The starting design was an antibody Fv directed at a cupin type-2 domain-containing protein from Bacillota. All structures and binding effects described here came from computational prediction, not from laboratory measurement.

Target sequence: MYPNSPYYHQWYHQMYQQFHPPYYSAPAASSRNHQTREIRDYGPNPLVVNIKEATKQNETFRTALWTGKHFQVTLMSLAPGEDIGLEIHPDVDQFLRVEQGQGSVKMGSRKDNLTFQTDVSDDFAIIVPAGTWHNLTNTGDTPLKLYSIYAPPNHPFGTVHQTKQDAMEAESE

Starting design, numbered sequentially along each chain: VH: QVQLQESGPGLVKPSQTLSLTCSFSGFSRDKWKVEIGWIRQPSGKGLEWLAHIDPMDAKDYNPSLKSRLTISKDTSKNQVSLKITSVTAADTAVYFCARDIAHFSSFPSWGQGTLVTVSS VL: DIQMTQSTSSLSASVGDRVTITCRASQSIGNNLNWYQQKPGKAVKLLIYWASTLISGVPSRFSGSGSGTDYTLTISSLQQEDFATYFCQQSSNGIYTFGQGTKLEIK

The predicted pose of the binder on its target:
């Protein structure tokens, strides 16, 4: 299933969400914590989540956590040596926050000359203005766990990219 | 899926300017992320990259041809144009436009090509 | 500038043969190497990107290998539809350079 946009044409999508709320399993009396909740797109409904725990639990290259009208939250995991992929968003600002790991950020106005370069690690924020070529590479030996906010939304509602290849080939569509 | 279609004059006289247009469609939400390149192939020969334009209107040209090439984009019409000035018989080729995708560093989608002949 | 050389301009082979096409870069290009298939009257088709990754939908009989300066495209069991011209292409320096092509013909 590929939703045809965050503006999925089912005429009462929000009402559908109200009558068929996102899947939650009520926690039994157990040692499981709040972050074991199923990771999926809960937009546009109100959501409270431990974003650090959700980010660390995510094993996919990219999973949309919340897609609304004005921004989108995605969770990402990069294997050691893996990068997001060089890209540009002409009309989208992007915020990324590293929750775990080490990386190298490169940004610039031309894709063959990325003059802004710096290292990042836990708790660093990366702010990518619209119209900026950018990439983030995992330079550590453990998975780099981060979340990203696109304003406005950049990926279809409910996007899940299991691998980098899935994500890059979805871009070519 | 992204689809690309070249259009051109078919026949151009020497010393004139060759103008080509690439119309692209099949985008939904990422048309402003489109990078378009032009590639040509003379009969029985290999492929030669000519020019590229990115979503922010930054342009790159084959260095050996740069003085004769102009690439431009009209996002409202979903078109990219290439002009080649002062053409000679050496410019006779099939001309392709193709979508360039940076993280592939490749051309996953090509047009069918349009033949341009430079002849008196 | 980076030169891409496909030393063999033409190969003859039969259906079922294993075929290897080579490509050499004049300097190291890492995994910035792509392979394309061109048939007469058809759009050029991307087969392999990042030197060895098959684009979705390309049959598994195609494989790519190599790094640095030397790259190969292998077709493990040639099919009738695989007779075509194959191009390598590099993109490591912000401009794009193609090899001159290798035409694969019916023996």
């Amino acid at each position: 299933m590929y939703p045809n946009s965050p503006y999925y044409h089912q005429w009462y999508h929000q009402m559908y969400q109200q009558f068929h709320p996102p899947y939650y399993s009520a926690p039994a009396a157990s040692s499981r914590n709040h972050q074991t909740r199923e990771i999926r797109d809960y937009g546009p409904n109100p959501l409270v989540v431990n974003i650090k725990e959700a980010t660390k639990q995510n094993e996919t290259f990219r999973t949309a956590l919340w897609t609304g009208k004005h921004f989108q939250v995605t969770l990402m995991s990069l294997a050691p040596g893996e990068d997001i992929g060089l890209e540009i968003h002409p009309d989208v600002d992007q915020f990324l926050r590293v929750e775990q790991g080490q990386g190298s950020v490169k940004m610039g106005s031309r894709k063959d000359n990325l003059t802004f370069q710096t290292d990042v690690s836990d708790d660093f924020a990366i702010i990518v203005p619209a119209g900026t070529w950018h990439n983030l590479t995992n330079t550590g030996d453990t998975p780099l766990k981060l979340y990203s906010i696109y304003a406005p939304p950049n990926h279809p509602f409910g996007t899940v990219h299991q691998t980098k290849q899935d994500a890059m080939e979805a871009e070519s569509e | 899926q992204v689809q690309l279609q070249e259009s051109g004059p078919g026949l151009v006289k020497p010393s004139q300017t060759l103008s080509l247009t690439c119309s692209f469609s099949g985008f939904s939400r990422d048309k402003w992320k489109v990078e378009i390149g032009w590639i040509r192939q003379p009969s029985g020969k290999g492929l030669e990259w000519l020019a590229h334009i990115d979503p922010m209107d930054a342009k790159d040209y084959n260095p050996s041809l740069k003085s004769r090439l102009t690439i431009s984009k009209d996002t409202s019409k979903n078109q990219v144009s290439l002009k080649i000035t002062s053409v000679t018989a050496a410019d006779t080729a099939v001309y392709f436009c193709a979508r360039d995708i940076a993280h592939f560093s490749s051309f996953p989608s090509w047009g069918q090509g349009t033949l341009v002949t430079v002849s008196s | 500038d980076i030169q891409m050389t496909q030393s063999t301009s033409s190969l003859s082979a039969s259906v079922g043969d294993r075929v290897t096409i080579t490509c050499r870069a004049s300097q190291s290009i890492g995994n910035n190497l792509n392979w394309y298939q061109q048939k007469p009257g058809k759009a050029v088709k991307l087969l392999i990107y990042w030197a060895s990754t098959l684009i979705s939908g390309v049959p598994s009989r195609f494989s790519g290998s190599g790094s640095g300066t030397d790259y190969t495209l292998t077709i493990s069991s040639l099919q009738q539809e695989d007779f075509a011209t194959y191009f390598c292409q590099q993109s490591s320096n912000g401009i794009y350079t193609f090899g001159q092509g290798t035409k694969l013909e019916i023996k």

The heavy chain lay across the target's loops. Its Glu35 and Asp100 formed salt bridges with target Lys111, while its Pro55, Met56 and Ala102 covered a hydrophobic patch made of target Leu86, Ile88, Pro90 and Trp133. CDR-H3 and the light chain shared a helical stretch of the target from Lys164 to Ser172.

## Variant 1: heavy-chain F104S

Heavy-chain Phe104, in CDR-H3, rested against target Met168 and Ser172. Replacing it with serine improved predicted binding, and this variant became the running best. Ser104 made no lasting contact, but heavy-chain Arg99 and Pro108 now packed against target Ser172. Removing the bulky ring probably let the rest of the loop settle against the helix.

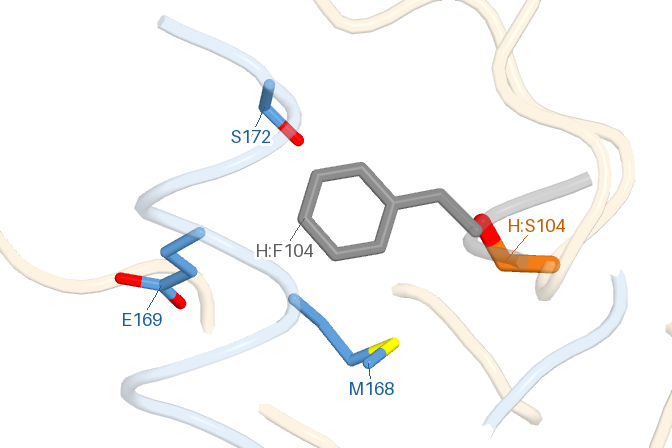
Heavy-chain F104S, with the old side chain in gray, the new one in orange, and target Met168, Glu169 and Ser172 in blue. Each close-up shows one of several predicted models, with close polar atoms joined by dashes; some don't hold up in repeat predictions, and the text doesn't count them.

## Variant 2: light-chain I55T

Light-chain Ile55, in CDR-L2, only grazed target Gln165 and Glu169. With threonine there, predicted binding was unchanged, and the replacement was not kept. Thr55 brushed the same residues, so its added polarity probably mattered little. Elsewhere, light-chain Tyr49 gained a hydrogen bond to target Glu169, and heavy-chain His52 lost one to target Lys111.

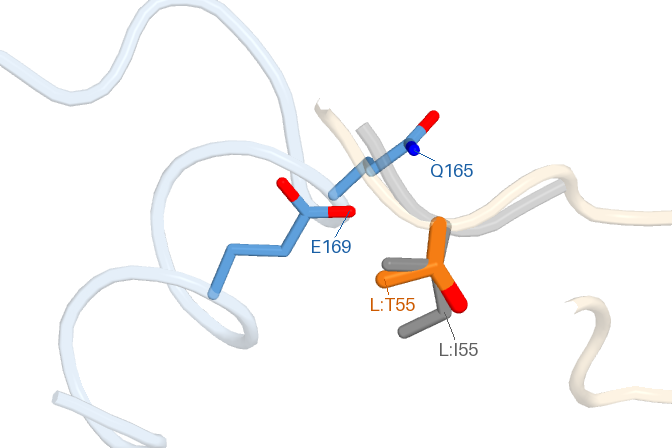
Light-chain I55T beside target Gln165 and Glu169.

## Variant 3: heavy-chain K59R

Arginine replaced heavy-chain Lys59, a CDR-H2 residue whose backbone hydrogen-bonded to target Arg110. The variant ranked worse and was dropped. The backbone bond survived, and heavy-chain Ala102 gained contact with target Lys111 as heavy-chain His52 lost its bond there. That same loss had been tolerated in variant 2, so the contacts did not explain the decline.

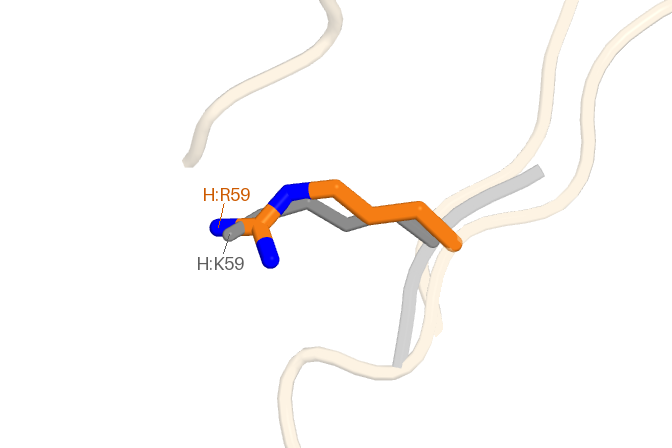
Heavy-chain K59R, with no target residue near enough to be drawn.

## Variant 4: heavy-chain R29H and D54M

Of the two heavy-chain residues replaced, Arg29 in CDR-H1 had no stable partner, while Asp54 in CDR-H2 lay against target Trp133 and hydrogen-bonded to it. Predicted affinity was far lower, and neither replacement was kept. The antibody could no longer be placed reliably on the target. Methionine is longer than aspartate and a poor hydrogen-bond acceptor, making D54M the likelier cause, although it was not tested alone.

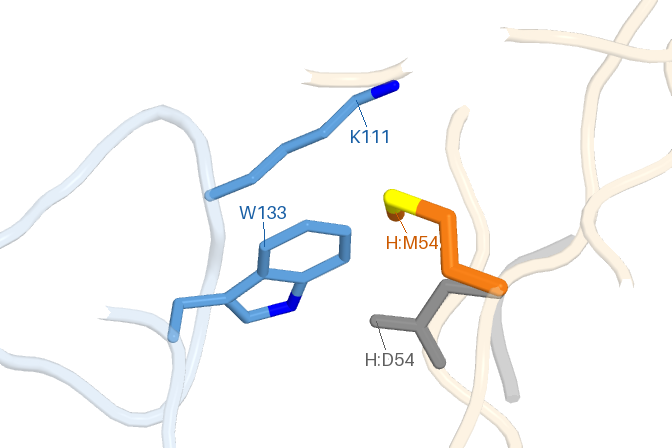
Heavy-chain D54M, overlaid on the earlier pose, with target Lys111 and Trp133.

## Variant 5: heavy-chain K33I

In the running best, heavy-chain Lys33 of CDR-H1 formed a salt bridge with target Glu87. With isoleucine in its place, the modelled interface deteriorated sharply, so lysine stayed. No dependable binding arrangement emerged. A branched, wholly nonpolar side chain probably suited this position poorly because it offered nothing to the nearby acidic groups.

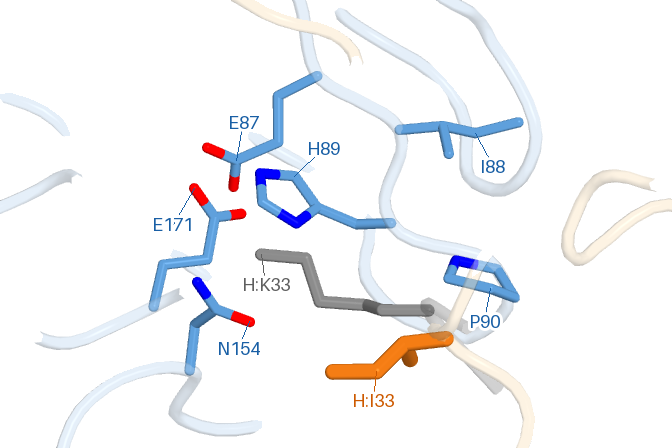
Heavy-chain K33I among target residues including Glu87, His89 and Pro90.

## Variant 6: heavy-chain H103K

Lysine replaced heavy-chain His103, which sat in CDR-H3 against target Gly85 and Met168. This variant ranked better and became the running best. Lys103 preserved both contacts and added salt bridges to target Glu87 and Glu171. Its reach and full positive charge probably suited this acidic pair better than a mostly neutral histidine did. Heavy-chain Arg99 let go of target Ser172, while light-chain Tyr49 gained contacts with target Met168 and Glu169.

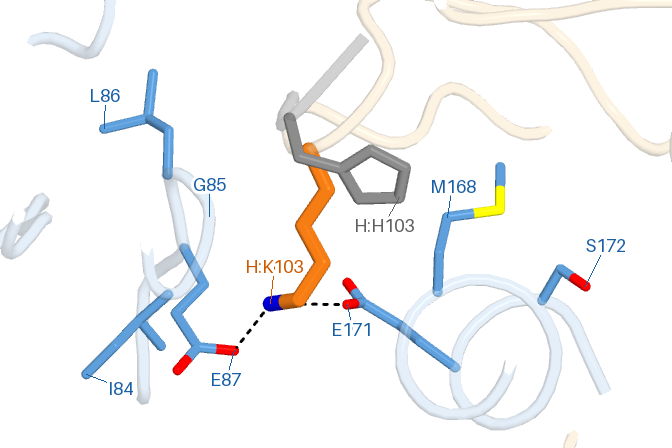
Heavy-chain H103K with target residues including Gly85, Glu87, Met168 and Glu171.

## Variant 7: heavy-chain K33R and light-chain L54I

Heavy-chain Lys33 now touched target Pro90 and paired with Asp91, while light-chain Leu54 in CDR-L2 bonded through its backbone to target Gln165. Changing them to arginine and isoleucine left predicted affinity about level, and the running best stood. All these contacts persisted, as might be expected when one replacement conserves charge and the other leaves the bonding backbone in place.

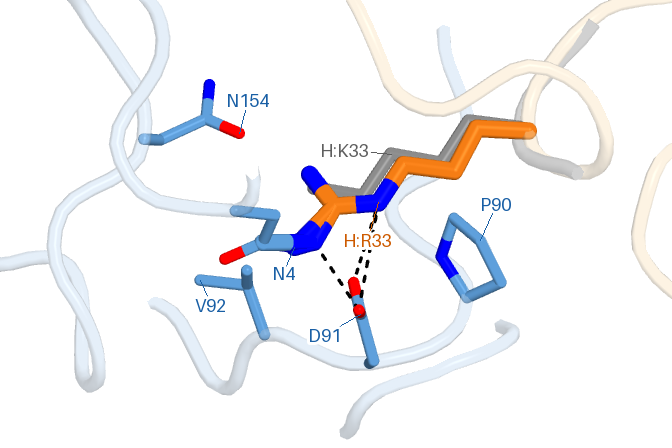
Heavy-chain K33R near target residues including Pro90, Asp91 and Asn154.

## Variant 8: heavy-chain A58S

Heavy-chain Ala58, in CDR-H2, made only glancing contact with target Arg110. The serine variant ranked about the same and was not carried forward. Ser58 did form a hydrogen bond to that arginine, but the bond may have done little more than replace ones to water.

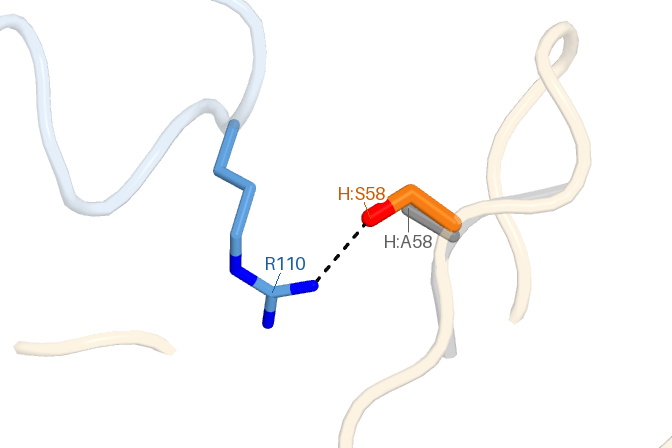
Heavy-chain A58S next to target Arg110.

## Variant 9: heavy-chain P55Y and S109T

Heavy-chain Pro55 in CDR-H2 nestled against target Ile88 and Pro90, whereas heavy-chain Ser109 in CDR-H3 scarcely reached target Ser172. Replacing both greatly reduced predicted binding, and the pair was discarded. The complex was too uncertain for contacts to be read. Tyrosine may have crowded the hydrophobic patch or altered a turn shaped by proline, though a contribution from S109T could not be excluded.

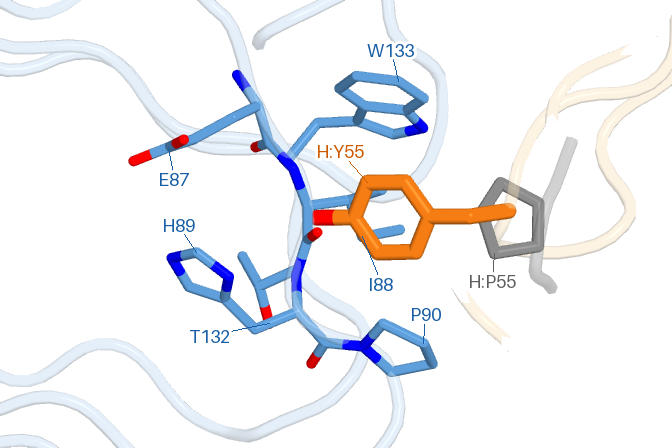
Heavy-chain P55Y, overlaid on the earlier pose, near target Ile88, Pro90 and Trp133.

## Variant 10: heavy-chain E35A

Heavy-chain Glu35, in CDR-H1, paired with target Lys111 and leaned on Trp133. Shortening it to alanine lowered predicted affinity, so glutamate was retained. Ala35 had no consistent contact, and heavy-chain Asp54 and Lys59 lost their hydrogen bonds to target Trp133 and Arg110, respectively. The glutamate seemed both to balance the target lysine's charge and to steady the surrounding interface.

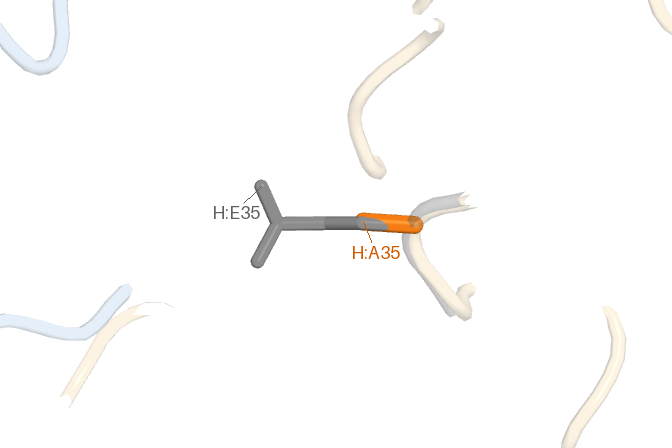
Heavy-chain E35A, with the earlier binder overlaid on the new pose and no target residue in drawing range.

## Variant 11: heavy-chain S28R and light-chain W50E

Heavy-chain Ser28 in CDR-H1 hydrogen-bonded to the backbone of target Glu173, and light-chain Trp50 in CDR-L2 covered target Lys164 and Met168. The double replacement ranked far worse and was set aside. Arg28 only skimmed target Glu173, Glu50 found no steady partner, and light-chain Tyr49 lost its hold on target Glu169. Stripping a broad aromatic face from the helix was a plausible cause, but this variant did not separate the two changes.

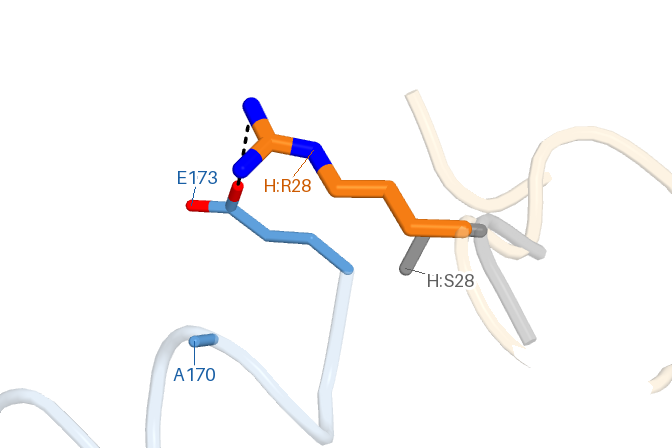
Heavy-chain S28R with target Ala170 and Glu173.

## Variant 12: light-chain N93R

Arginine replaced light-chain Asn93, a CDR-L3 residue just within reach of target Asp112. Predicted binding was essentially unchanged, and asparagine stayed. Despite its complementary charge, Arg93 formed no salt bridge and remained a marginal contact, perhaps because a flexible side chain at the rim can stay in water.

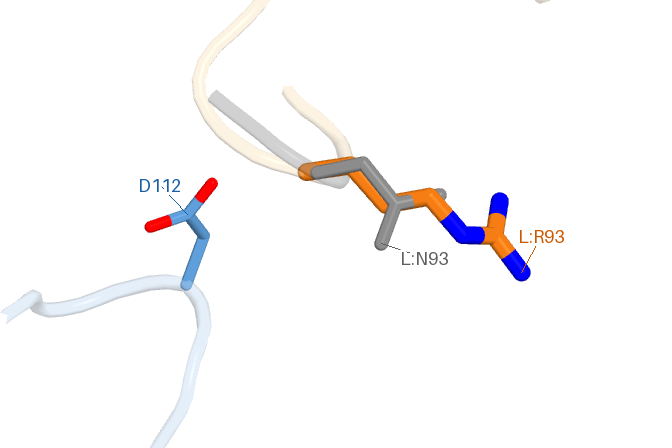
Light-chain N93R beside target Asp112.

## Variant 13: heavy-chain K33Y

Heavy-chain Lys33, still against target Pro90 and paired with Asp91, was changed to tyrosine. The variant ranked level with the running best and was not adopted. Tyr33 kept the proline contact and exchanged the salt bridge for a hydrogen bond. Taken with the arginine and isoleucine results, this suggested that the position needed reach and a hydrogen-bond donor more than a charge.

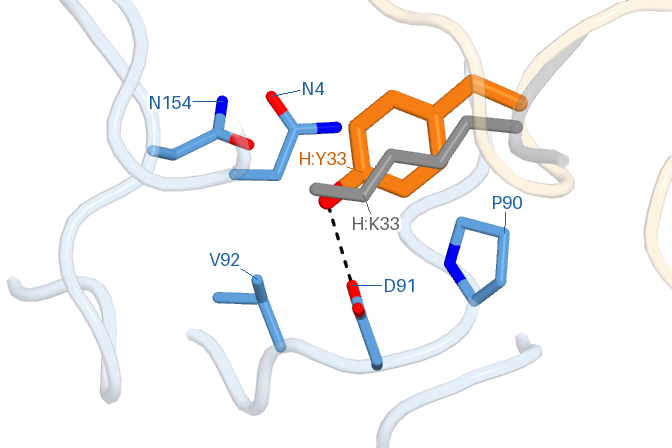
Heavy-chain K33Y near target residues including Pro90, Asp91 and Val92.

## Variant 14: heavy-chain S28F

Phenylalanine replaced heavy-chain Ser28, the partner of the target Glu173 backbone. Predicted affinity held about steady, leaving the running best as it was. Phe28 made no persistent contact, so the serine's hydrogen bonds appeared dispensable, possibly because they involved the target's last residue and chain ends are often mobile.

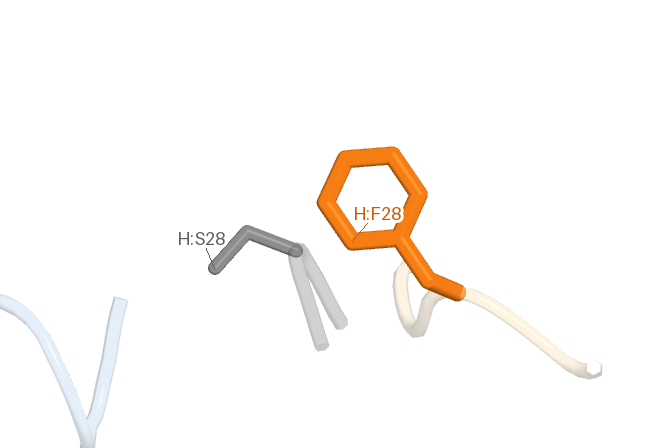
Heavy-chain S28F, with the earlier binder overlaid on the new pose and no target residue close enough to show.

## Variant 15: heavy-chain S28H

The same heavy-chain serine, bonded to target Glu173, was next replaced with histidine. Predicted binding was unchanged, and serine was kept. His28 did not engage the target steadily, though heavy-chain Lys33 gained a salt bridge to target Glu87. Tolerance of two larger residues here pointed toward light-chain W50E as the problem in variant 11, without clearing arginine itself.

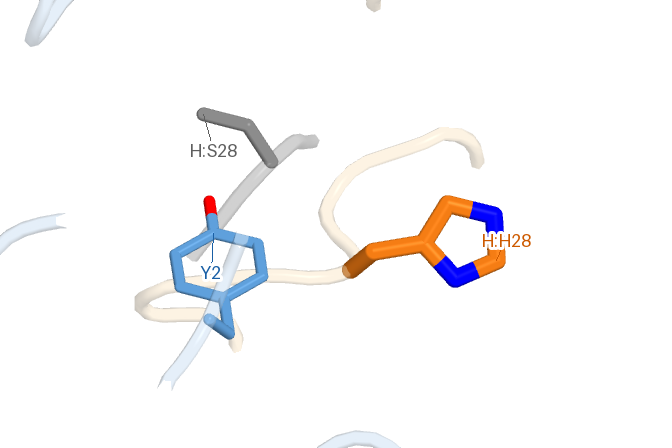
Heavy-chain S28H near target Tyr2, with the earlier binder overlaid on the new pose.

## Variant 16: heavy-chain D30H and light-chain I55R

Heavy-chain Asp30 in CDR-H1 sat close to the like-charged target Asp91, and light-chain Ile55 now rested on target Glu169. With histidine and arginine in their places, the modelled interface improved, and both entered the running best. His30 lightly touched target Pro152, and Arg55 grazed target Glu169 and Ser172. Heavy-chain Lys103 added packing against target Glu171, while light-chain Ser56 traded its side-chain hydrogen bond with target Glu169 for packing. Relief of repulsion, an extra positive charge near the acidic helix end, or both could have been responsible.

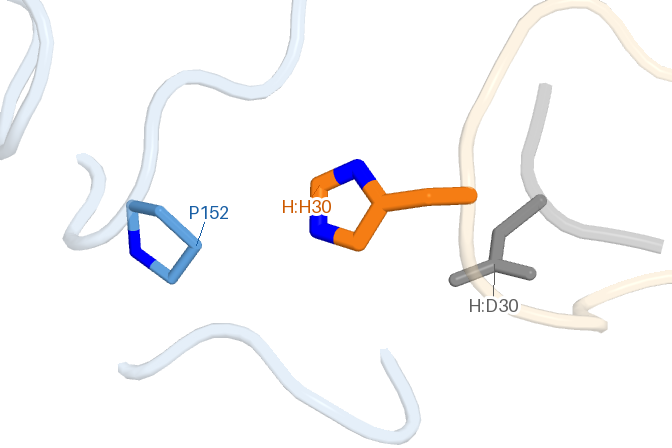
Heavy-chain D30H near target Pro152, with the earlier binder overlaid on the new pose.

## Variant 17: heavy-chain R99Y and light-chain Y49N

Heavy-chain Arg99 in CDR-H3 hydrogen-bonded to the backbone of target Glu171. Light-chain Tyr49, a framework residue, lay against target Met168 and Glu169 and hydrogen-bonded to the latter. Predicted binding fell steeply when both were replaced, and neither change was kept. No trustworthy placement was obtained. Each replacement probably disturbed a hold on the same helix, but their shares could not be told apart.

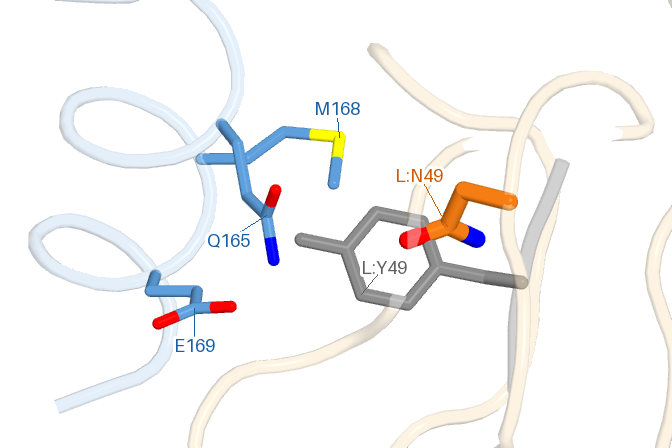
Light-chain Y49N with target Gln165, Met168 and Glu169.

## The final design and what the predictions favored

The best design overall was variant 16, carrying heavy-chain D30H, H103K and F104S with light-chain I55R. It ranked far better than the start, and its interface was predicted with confidence.

Final design: VH: QVQLQESGPGLVKPSQTLSLTCSFSGFSRHKWKVEIGWIRQPSGKGLEWLAHIDPMDAKDYNPSLKSRLTISKDTSKNQVSLKITSVTAADTAVYFCARDIAKSSSFPSWGQGTLVTVSS VL: DIQMTQSTSSLSASVGDRVTITCRASQSIGNNLNWYQQKPGKAVKLLIYWASTLRSGVPSRFSGSGSGTDYTLTISSLQQEDFATYFCQQSSNGIYTFGQGTKLEIK

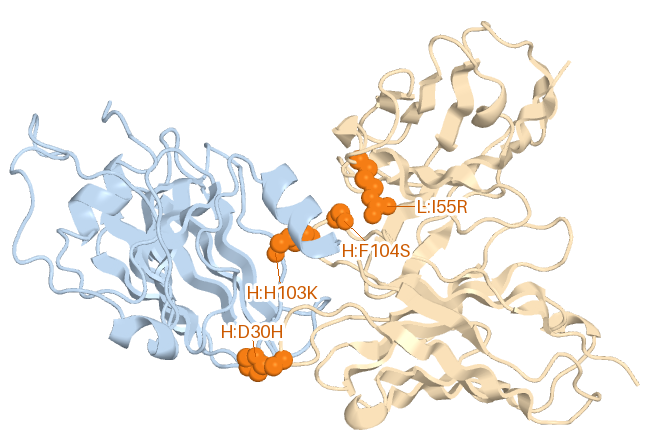
The whole final complex, with the target in pale blue, the binder in pale orange, and side chains that differ from the start as orange spheres.

The predictions favored charges matched to each part of the target. Target Lys111 was held by acidic heavy-chain Glu35 and Asp100, with hydrogen bonds from heavy-chain His52 and light-chain Tyr96. Target Glu87 and Glu171 were better served by lysine than histidine at heavy-chain 103, and heavy-chain 33 accepted long hydrogen-bond donors: lysine, arginine or tyrosine. Removing the acid at heavy-chain 30 and adding a base at light-chain 55 was favored as a pair.

For shape, the favored design kept compact heavy-chain Asp54 and Pro55 against target Trp133, Ile88 and Pro90. Along the target helix it used aromatic light-chain Tyr49 and Trp50, heavy-chain Arg99, and a small residue at heavy-chain 104. Apart from position 104, the evidence for these preferences came from paired replacements.

Changes at heavy-chain 28 and 58 and light-chain 93 brought no predicted gain. The predictions argued against removing the acid at heavy-chain 35, placing isoleucine at heavy-chain 33 or arginine at heavy-chain 59 and, less certainly, enlarging heavy-chain 54 or 55 or giving up the light-chain aromatics on the helix.